# Tuning a nanobody against the AP complex sigma subunit

The target was the sigma subunit of a eukaryotic AP complex, the small chain of an adaptor that helps sort cargo into transport vesicles.

Target sequence: MAIKFFLMVNRQGQTRVAQYYTYTDVATRAADEAEIIRKCLARTEKQCSFIEYRTFKLVFRRYASLYFIIGCDEHENELAILEFIHMAVETLDQYFDGVSELDIMFNIEKAHFILDEMLSNGEIVETNKTRILAPVRVIDRSDKLSS

Starting binder, a 126-residue nanobody: QVQLVESGGGLVQAGGSLRLSCAVSGRTVSKLSMGWFRQAPGKEREFVAGIKRRNGLTYVADSAKGRFTISRDNAKNSVYLQMDSLKPEDTALYYCAAKEKRSLRPLPEEGYYDYWGQGTQVTVSS

A model of the two together, with the target as the first chain:
Amino acid sequence: MAIKFFLMVNRQGQTRVAQYYTYTDVATRAADEAEIIRKCLARTEKQCSFIEYRTFKLVFRRYASLYFIIGCDEHENELAILEFIHMAVETLDQYFDGVSELDIMFNIEKAHFILDEMLSNGEIVETNKTRILAPVRVIDRSDKLSS
Amino acid sequence: QVQLVESGGGLVQAGGSLRLSCAVSGRTVSKLSMGWFRQAPGKEREFVAGIKRRNGLTYVADSAKGRFTISRDNAKNSVYLQMDSLKPEDTALYYCAAKEKRSLRPLPEEGYYDYWGQGTQVTVSS
Repeated sequence: MAIKFFLMVNRQGQTRVAQYYTYTDVATRAADEAEIIRKCLARTEKQCSFIEYRTFKLVFRRYASLYFIIGCDEHENELAILEFIHMAVETLDQYFDGVSELDIMFNIEKAHFILDEMLSNGEIVETNKTRILAPVRVIDRSDKLSS
Repeated sequence: QVQLVESGGGLVQAGGSLRLSCAVSGRTVSKLSMGWFRQAPGKEREFVAGIKRRNGLTYVADSAKGRFTISRDNAKNSVYLQMDSLKPEDTALYYCAAKEKRSLRPLPEEGYYDYWGQGTQVTVSS
């Protein structure tokens, strides 16, 4: 299972979260990301949530003010990736009690921490919301005790 | 029906501190997302700080980061805004707001909230 990157982008095309699991130099990454975002945001809801892009596939979903975009190997099961996006959205939505772009921006470290519980080195390692959120809730409890 | 009553406003010198209180009735405060907004004369109302229902995640606007702290006191069914290092630019009418149910709208937006208080004036003199 070879997820290459996970992006969370607003409706204006500004990236709020980016996790890359394969190396790409900074200039090439920036150019590719911009084009990927333009392609995904140009799609209407009637059009398929899957786009072939160069040597890989893009799978994406809009939820509230955010687009969730995954780039994956061309041999990956895009329906399994779309289901993973649904699970990631539900997990973030449960943690933030209704997730929006601003929830992510105000809590960027927590967003990355939650994603790191779901994905490791491009592999899906956990999809159970309770198991994903348990570690971050322990951290949240510790932080409240320290303050 | 949720009702909100702000208090604690007043006149303070720059560099000073104030603590605003928002007394909540009609609902347990921990089941509400709460926000503080402010409006200076001739300006649009702007978000200052908020706290999400149940989980207690806090949100602080950049203009207030490091100076203002929002907190929730379940025993007194109240929310507080501790304002430190006050500047003349903080002069405004401060409003408490509440949201009873989860929402996909962003918490820092006015449209997130269903209930609003009358406001309490904060004036920071130089």

The site centred on a target loop, Asp97 to Ser100, and its flanking helices. One helix carried Asp93, Tyr95 and Phe96, the other Leu102, Asp103 and Phe106, and Tyr63 lay on a nearby strand. The nanobody met this acidic, partly hydrophobic surface with its CDR2 and CDR3 loops. Numbering is sequential along each chain and follows no antibody scheme.

A script chose the substitutions, and each candidate was built on the running best and compared with it. All structures and binding effects here are computed, not measured, and may be mistaken.

## 1. p.Leu57Tyr

With p.Leu57Tyr in CDR2, predicted binding was reduced. The binder's leucine had rested against the target's Tyr95 and Phe96, whereas the tyrosine candidate could not be placed reliably. A larger, more rigid ring may have fitted poorly against those aromatic side chains. The starting design remained the running best.

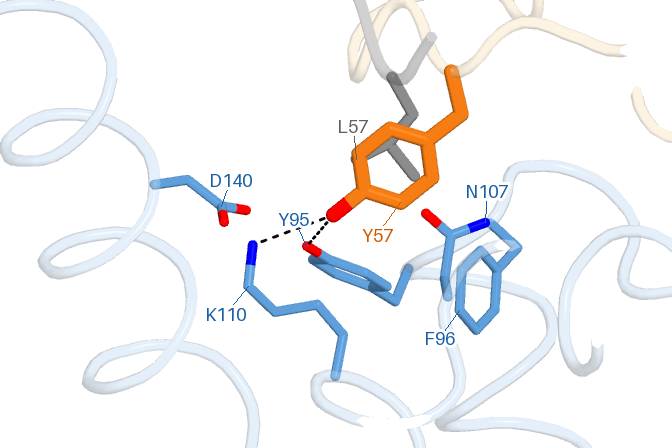
The p.Leu57Tyr substitution near target Tyr95 and Phe96, with the old side chain in gray, the new one in orange and target residues in blue. Each close-up shows one of several predicted models, with close polar atoms joined by dashes; the text follows the consensus of the predictions, so the two can differ.

## 2. p.Lys52Arg

The CDR2 substitution p.Lys52Arg was predicted to be damaging. The binder's Lys52 had hydrogen-bonded to the target backbone at Phe96 and Gly98, leaned on Asp97 and formed a salt bridge with Asp103. Arginine kept the charge but yielded no dependable pose. Its broad, flat tip probably could not replace lysine's compact ammonium group among those oxygens, and lysine stayed.

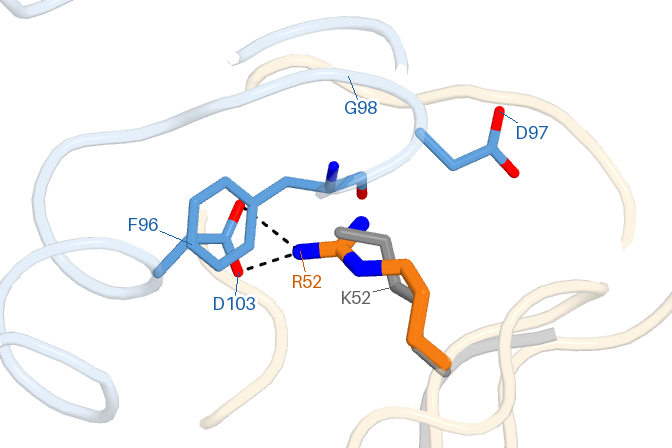
The p.Lys52Arg substitution with target Phe96, Asp97, Gly98 and Asp103.

## 3. p.Arg54Lys + p.Lys99Arg + p.Leu107Ile

Predicted affinity was higher for p.Arg54Lys + p.Lys99Arg + p.Leu107Ile, which combined one change in CDR2 with two in CDR3. The binder's Arg54 had made no lasting contact, but Lys54 lay against the target's Asp97, while Lys52 lost its own contact with that residue. Binder positions 99 and 107 had no steady partner on the target before or after.

A lysine beside an aspartate was chemically plausible, but the gain could not be assigned to any one substitution. All three were carried into the new running best.

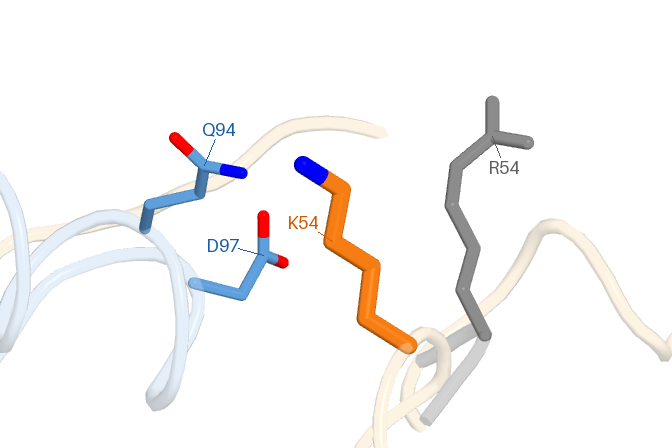
The p.Arg54Lys substitution beside target Gln94 and Asp97.

## 4. p.Lys52His

The candidate with p.Lys52His in CDR2 was predicted to bind far more weakly. Lysine had still been bonding to the target's Phe96 and Gly98 backbone and pairing with Asp103; with histidine, no convincing complex emerged. Histidine is shorter and mostly uncharged at neutral pH. Taken with the arginine result, this suggested that both the charge and the shape of lysine mattered, and Lys52 was retained.

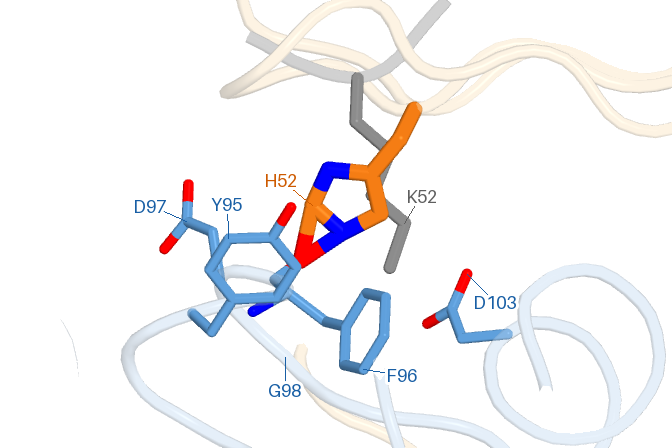
The p.Lys52His substitution near target Phe96, Gly98 and Asp103.

## 5. p.Leu104Thr

In CDR3, p.Leu104Thr was predicted to be advantageous. The binder's leucine had sat against the target's Tyr63, Ala64 and Gly98, and threonine touched the same residues, so the contacts did not explain the gain. A smaller, more polar side chain may simply have suited a spot so close to the target's backbone. Thr104 joined the running best.

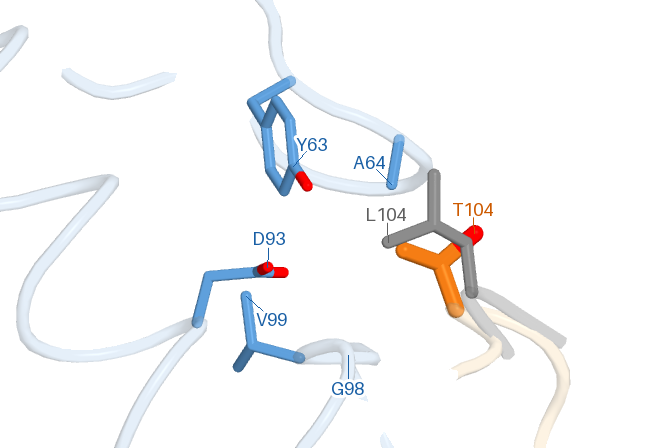
The p.Leu104Thr substitution with target Tyr63, Ala64 and Gly98.

## 6. p.Arg102Ser

Predicted binding was essentially unchanged by p.Arg102Ser in CDR3. The binder's arginine had made a hydrogen bond to the target's Tyr63, a salt bridge to Asp93 and a contact with Asp97. Serine kept only the last. The polar interactions apparently added little overall, perhaps because water competed for the same groups. With no gain, the running best kept Arg102.

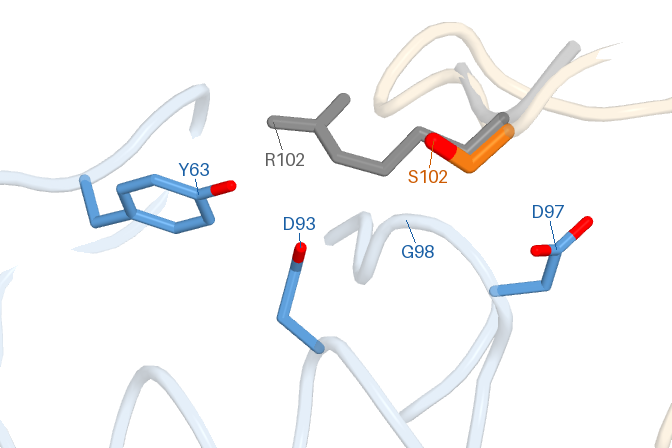
The p.Arg102Ser substitution near target Tyr63, Asp93 and Asp97.

## 7. p.Asn55Phe

Introducing p.Asn55Phe into CDR2 lowered predicted affinity. The binder's asparagine had hydrogen-bonded to the backbone of the target's Tyr95 and, through its own backbone, to Lys144. The candidate docked differently, with Phe55 against the target's Tyr63, Ala64, Leu66, Phe68, Val89, Val99 and Ser100.

The ring had found a largely hydrophobic patch, but that apparently did not compensate for giving up the earlier arrangement. The substitution was dropped.

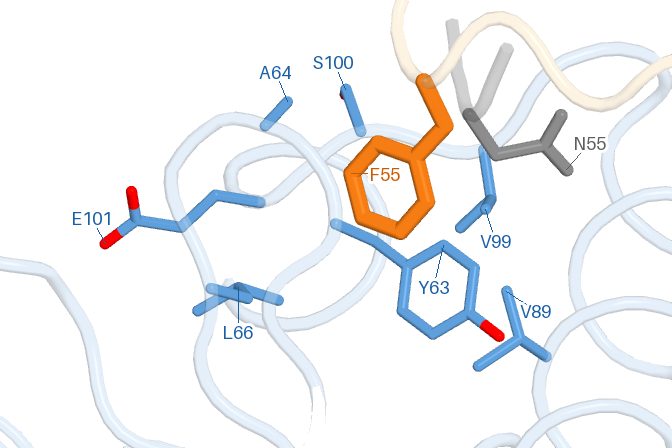
The p.Asn55Phe substitution near target Tyr63, Leu66, Val89 and Val99, with the old binder laid onto the new pose.

## 8. p.Asn55Gly

At the same CDR2 position, p.Asn55Gly was predicted to be tolerated, with little change either way. The hydrogen bonds to the target's Tyr95 and Lys144 disappeared, and glycine made no persistent contact. Those bonds therefore seemed dispensable, suggesting that phenylalanine's cost had come from its bulk or hydrophobicity. Asn55 stayed in the running best.

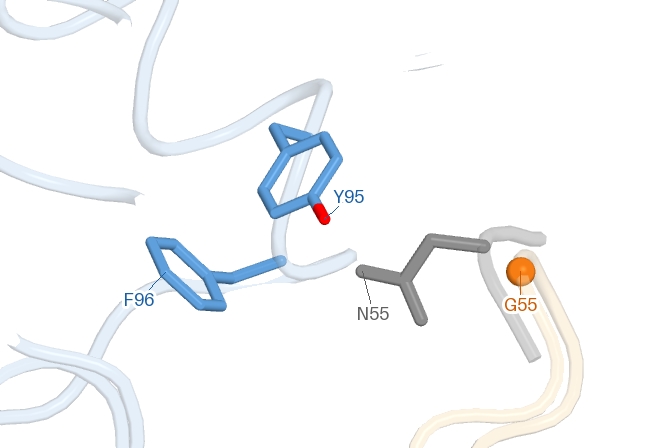
The p.Asn55Gly substitution beside target Tyr95 and Phe96.

## 9. p.Ser33Gly + p.Lys54Trp + p.Arg102Ser

Spanning all three CDRs, p.Ser33Gly + p.Lys54Trp + p.Arg102Ser left predicted binding about where it was. Binder position 33 had no steady target contact as serine or glycine. Trp54 lay against the target's Asp97 as lysine had, and Ser102 again kept its contact with Asp97 while losing those with Tyr63 and Asp93.

The result hinted that position 54 did not need a positive charge, although opposing effects could have cancelled. None of the three was adopted.

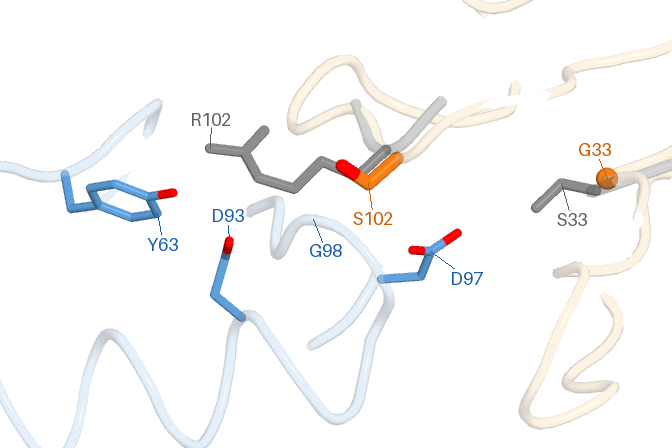
The p.Arg102Ser and p.Ser33Gly substitutions with target Tyr63, Asp93, Asp97 and Gly98.

## 10. p.Asn55Ser + p.Arg102Thr + p.Arg105His

The combination p.Asn55Ser + p.Arg102Thr + p.Arg105His, in CDR2 and CDR3, was predicted to be severely damaging. The binder's Asn55 had engaged the target's Tyr95 and Lys144, Arg102 had reached Tyr63, Asp93 and Asp97, and Arg105 had only grazed Ser100. The candidate had no trustworthy placement.

Positions 55 and 102 had each tolerated a small residue, so their lost bonds were an incomplete explanation. Removing two arginines near an acidic surface may have contributed, but no single substitution could be blamed. The running best stood.

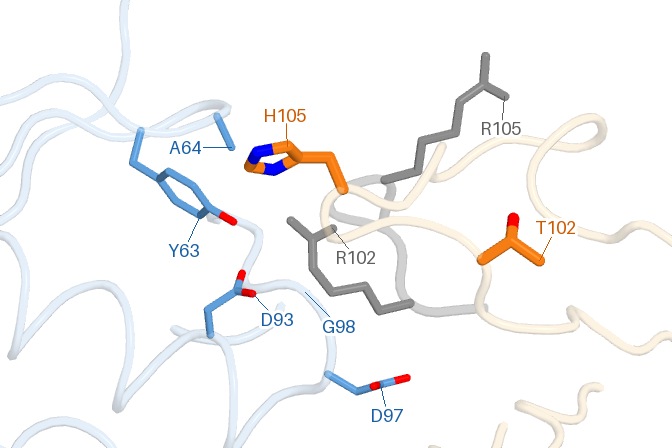
The p.Arg102Thr and p.Arg105His substitutions near target Tyr63, Asp93 and Asp97, with the candidate laid onto the earlier design's pose.

## 11. p.Tyr59Arg

Predicted affinity fell sharply with p.Tyr59Arg in CDR2. The binder's tyrosine had hydrogen-bonded to the target's Asp103 and Asn107 while lying against Asp103 and Phe106. Arginine might in principle have paired with the aspartate, yet no reliable pose was found. A flexible, charged chain was probably a poor substitute for a ring holding a hydroxyl in place, and Tyr59 was kept.

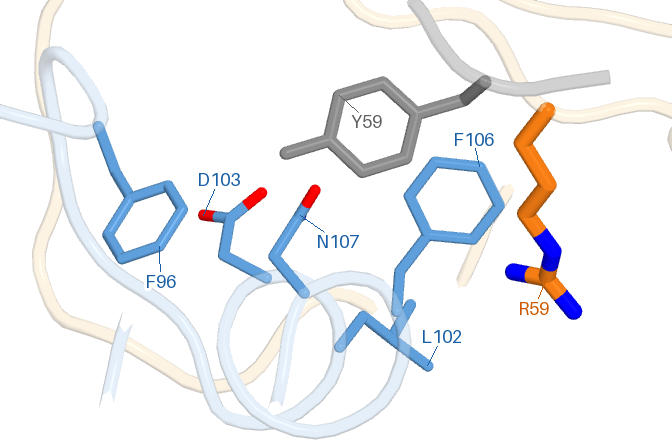
The p.Tyr59Arg substitution with target Asp103, Phe106 and Asn107.

## 12. p.Ser33Glu

In CDR1, p.Ser33Glu greatly reduced predicted binding. The binder's serine had no steady target contact to lose, but the glutamate candidate could not be docked convincingly. Since glycine had been tolerated here in a combination, added size or charge was the likelier problem. Glutamate may have been repelled by the target's Asp97 or crowded neighbouring binder loops. Serine remained.

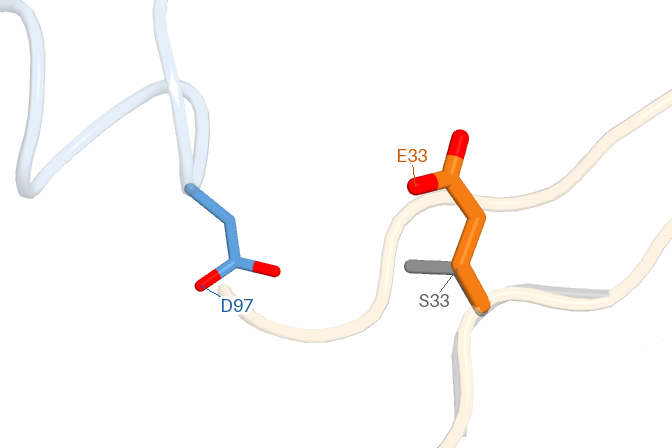
The p.Ser33Glu substitution and target Asp97, with the candidate laid onto the earlier design's pose.

## 13. p.Tyr59Phe

With p.Tyr59Phe in CDR2, the nanobody was predicted to bind much more weakly. Phenylalanine retained the ring that had met the target's Phe106 but lacked the hydroxyl needed to bond with Asp103 and Asn107, and the pose became uncertain. Because only that oxygen had been removed, the result pointed to those hydrogen bonds as important. The running best kept its tyrosine.

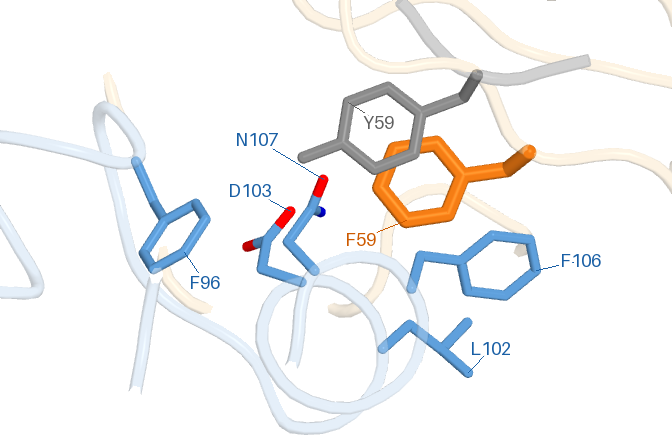
The p.Tyr59Phe substitution beside target Asp103, Phe106 and Asn107.

## 14. p.Ser103Arg

Predicted affinity was lower for p.Ser103Arg in CDR3. The binder's serine had brushed the target's Asp97 and Gly98, while arginine found no stable partner. Elsewhere, the binder's Tyr112 came to rest on the target's Ala64. The long side chain may have shifted the loop without gaining a salt bridge in return, and it was not carried forward.

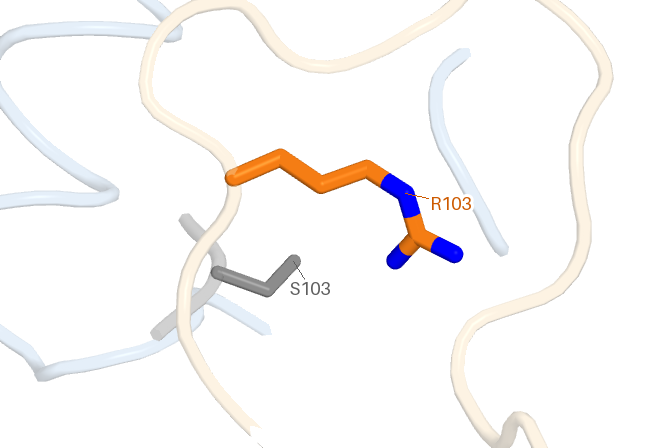
The p.Ser103Arg substitution, with the old binder laid onto the new pose and no target residue close enough to be drawn.

## 15. p.Tyr59Lys

The prediction for p.Tyr59Lys in CDR2 was a large loss of binding. Tyrosine's interactions with the target's Asp103, Phe106 and Asn107 gave way to a complex that could not be modelled with confidence. Alongside arginine and phenylalanine, this suggested that neither a positive charge nor a bare ring could replace a ring and hydroxyl together. Tyr59 stayed.

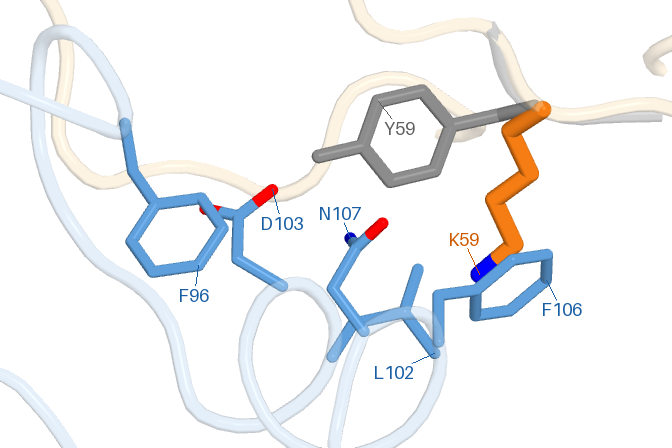
The p.Tyr59Lys substitution near target Asp103, Phe106 and Asn107, with the candidate laid onto the earlier design's pose.

## 16. p.Pro108Ala

Predicted binding was improved by p.Pro108Ala in CDR3. The binder's proline had pressed against the target's Leu102, whereas alanine only skimmed it, so added contact at this position was not the explanation. Removing proline's backbone constraint may have let the loop settle more comfortably. This candidate became the running best.

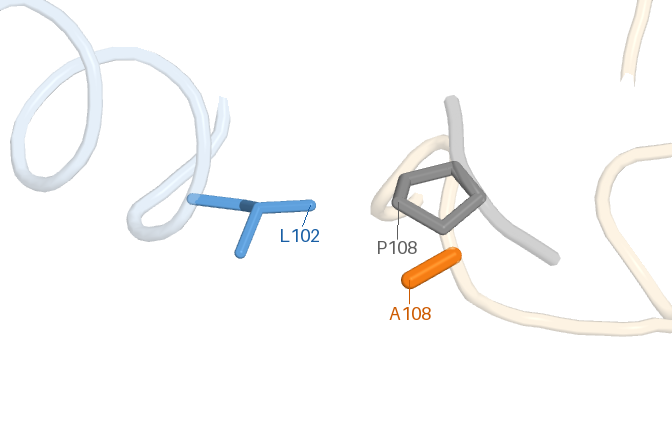
The p.Pro108Ala substitution beside target Leu102.

## 17. p.Pro106Ser

The CDR3 substitution p.Pro106Ser was predicted to be roughly neutral. Both the binder's proline and the replacement serine lay against the target's Leu102, suggesting that a small side chain could maintain this contact without proline's rigidity. The running best retained Pro106.

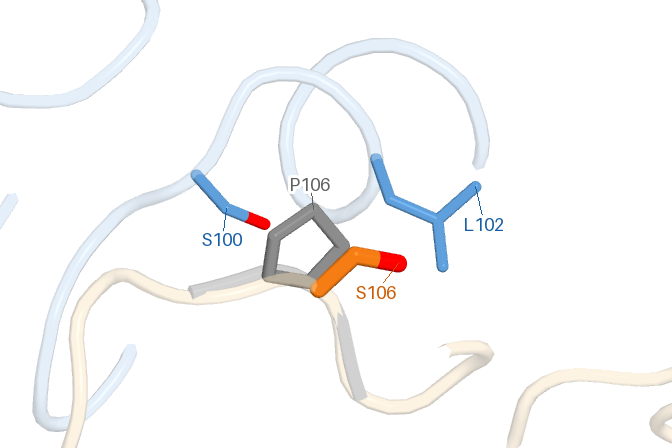
The p.Pro106Ser substitution with target Ser100 and Leu102.

## The resulting design

Candidate 16 was the best overall, carrying p.Arg54Lys + p.Lys99Arg + p.Leu104Thr + p.Leu107Ile + p.Pro108Ala. It was predicted to bind far more tightly than the starting nanobody, and its interface was modelled with confidence.

Final sequence: QVQLVESGGGLVQAGGSLRLSCAVSGRTVSKLSMGWFRQAPGKEREFVAGIKRKNGLTYVADSAKGRFTISRDNAKNSVYLQMDSLKPEDTALYYCAAREKRSTRPIAEEGYYDYWGQGTQVTVSS

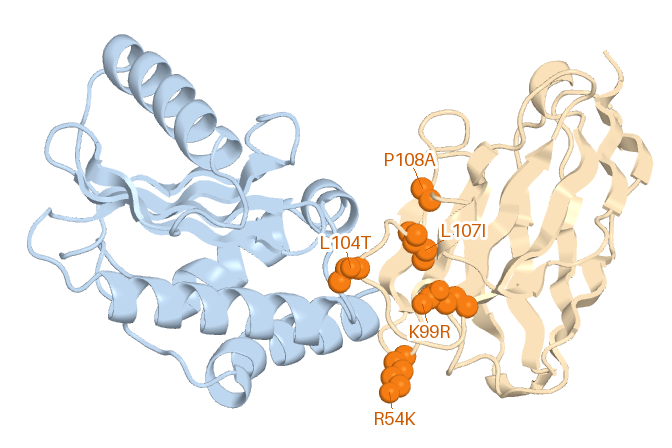
The whole final complex, with the target in pale blue, the binder in pale orange and side chains that differ from the start as orange spheres.

## What this target wants from a binder

The predictions favored two anchors in the binder's CDR2. Position 52 needed lysine, which reached the target's Asp103 and the backbone of Phe96 and Gly98. Position 59 needed tyrosine, which hydrogen-bonded to Asp103 and lay against Leu102 and Phe106. Beside them, the binder's Leu57 suited the target's Phe96 better than tyrosine did, and Arg53 formed a salt bridge with Asp97, although it was never varied.

In CDR3, the predictions favored modest side chains: threonine at binder position 104 against the target's Tyr63, Ala64 and Gly98, and proline or serine at 106 and alanine at 108 near the target's Leu102. The side-chain hydrogen bond of the binder's Asn55 and the salt bridge of its Arg102 each appeared dispensable alone.

The predictions argued against replacing either anchor, even conservatively, and against a large aromatic residue at binder position 55 or 57, glutamate at 33 or arginine at 103. Acidic as the site was, positive charge seemed useful only where the side chain also fitted.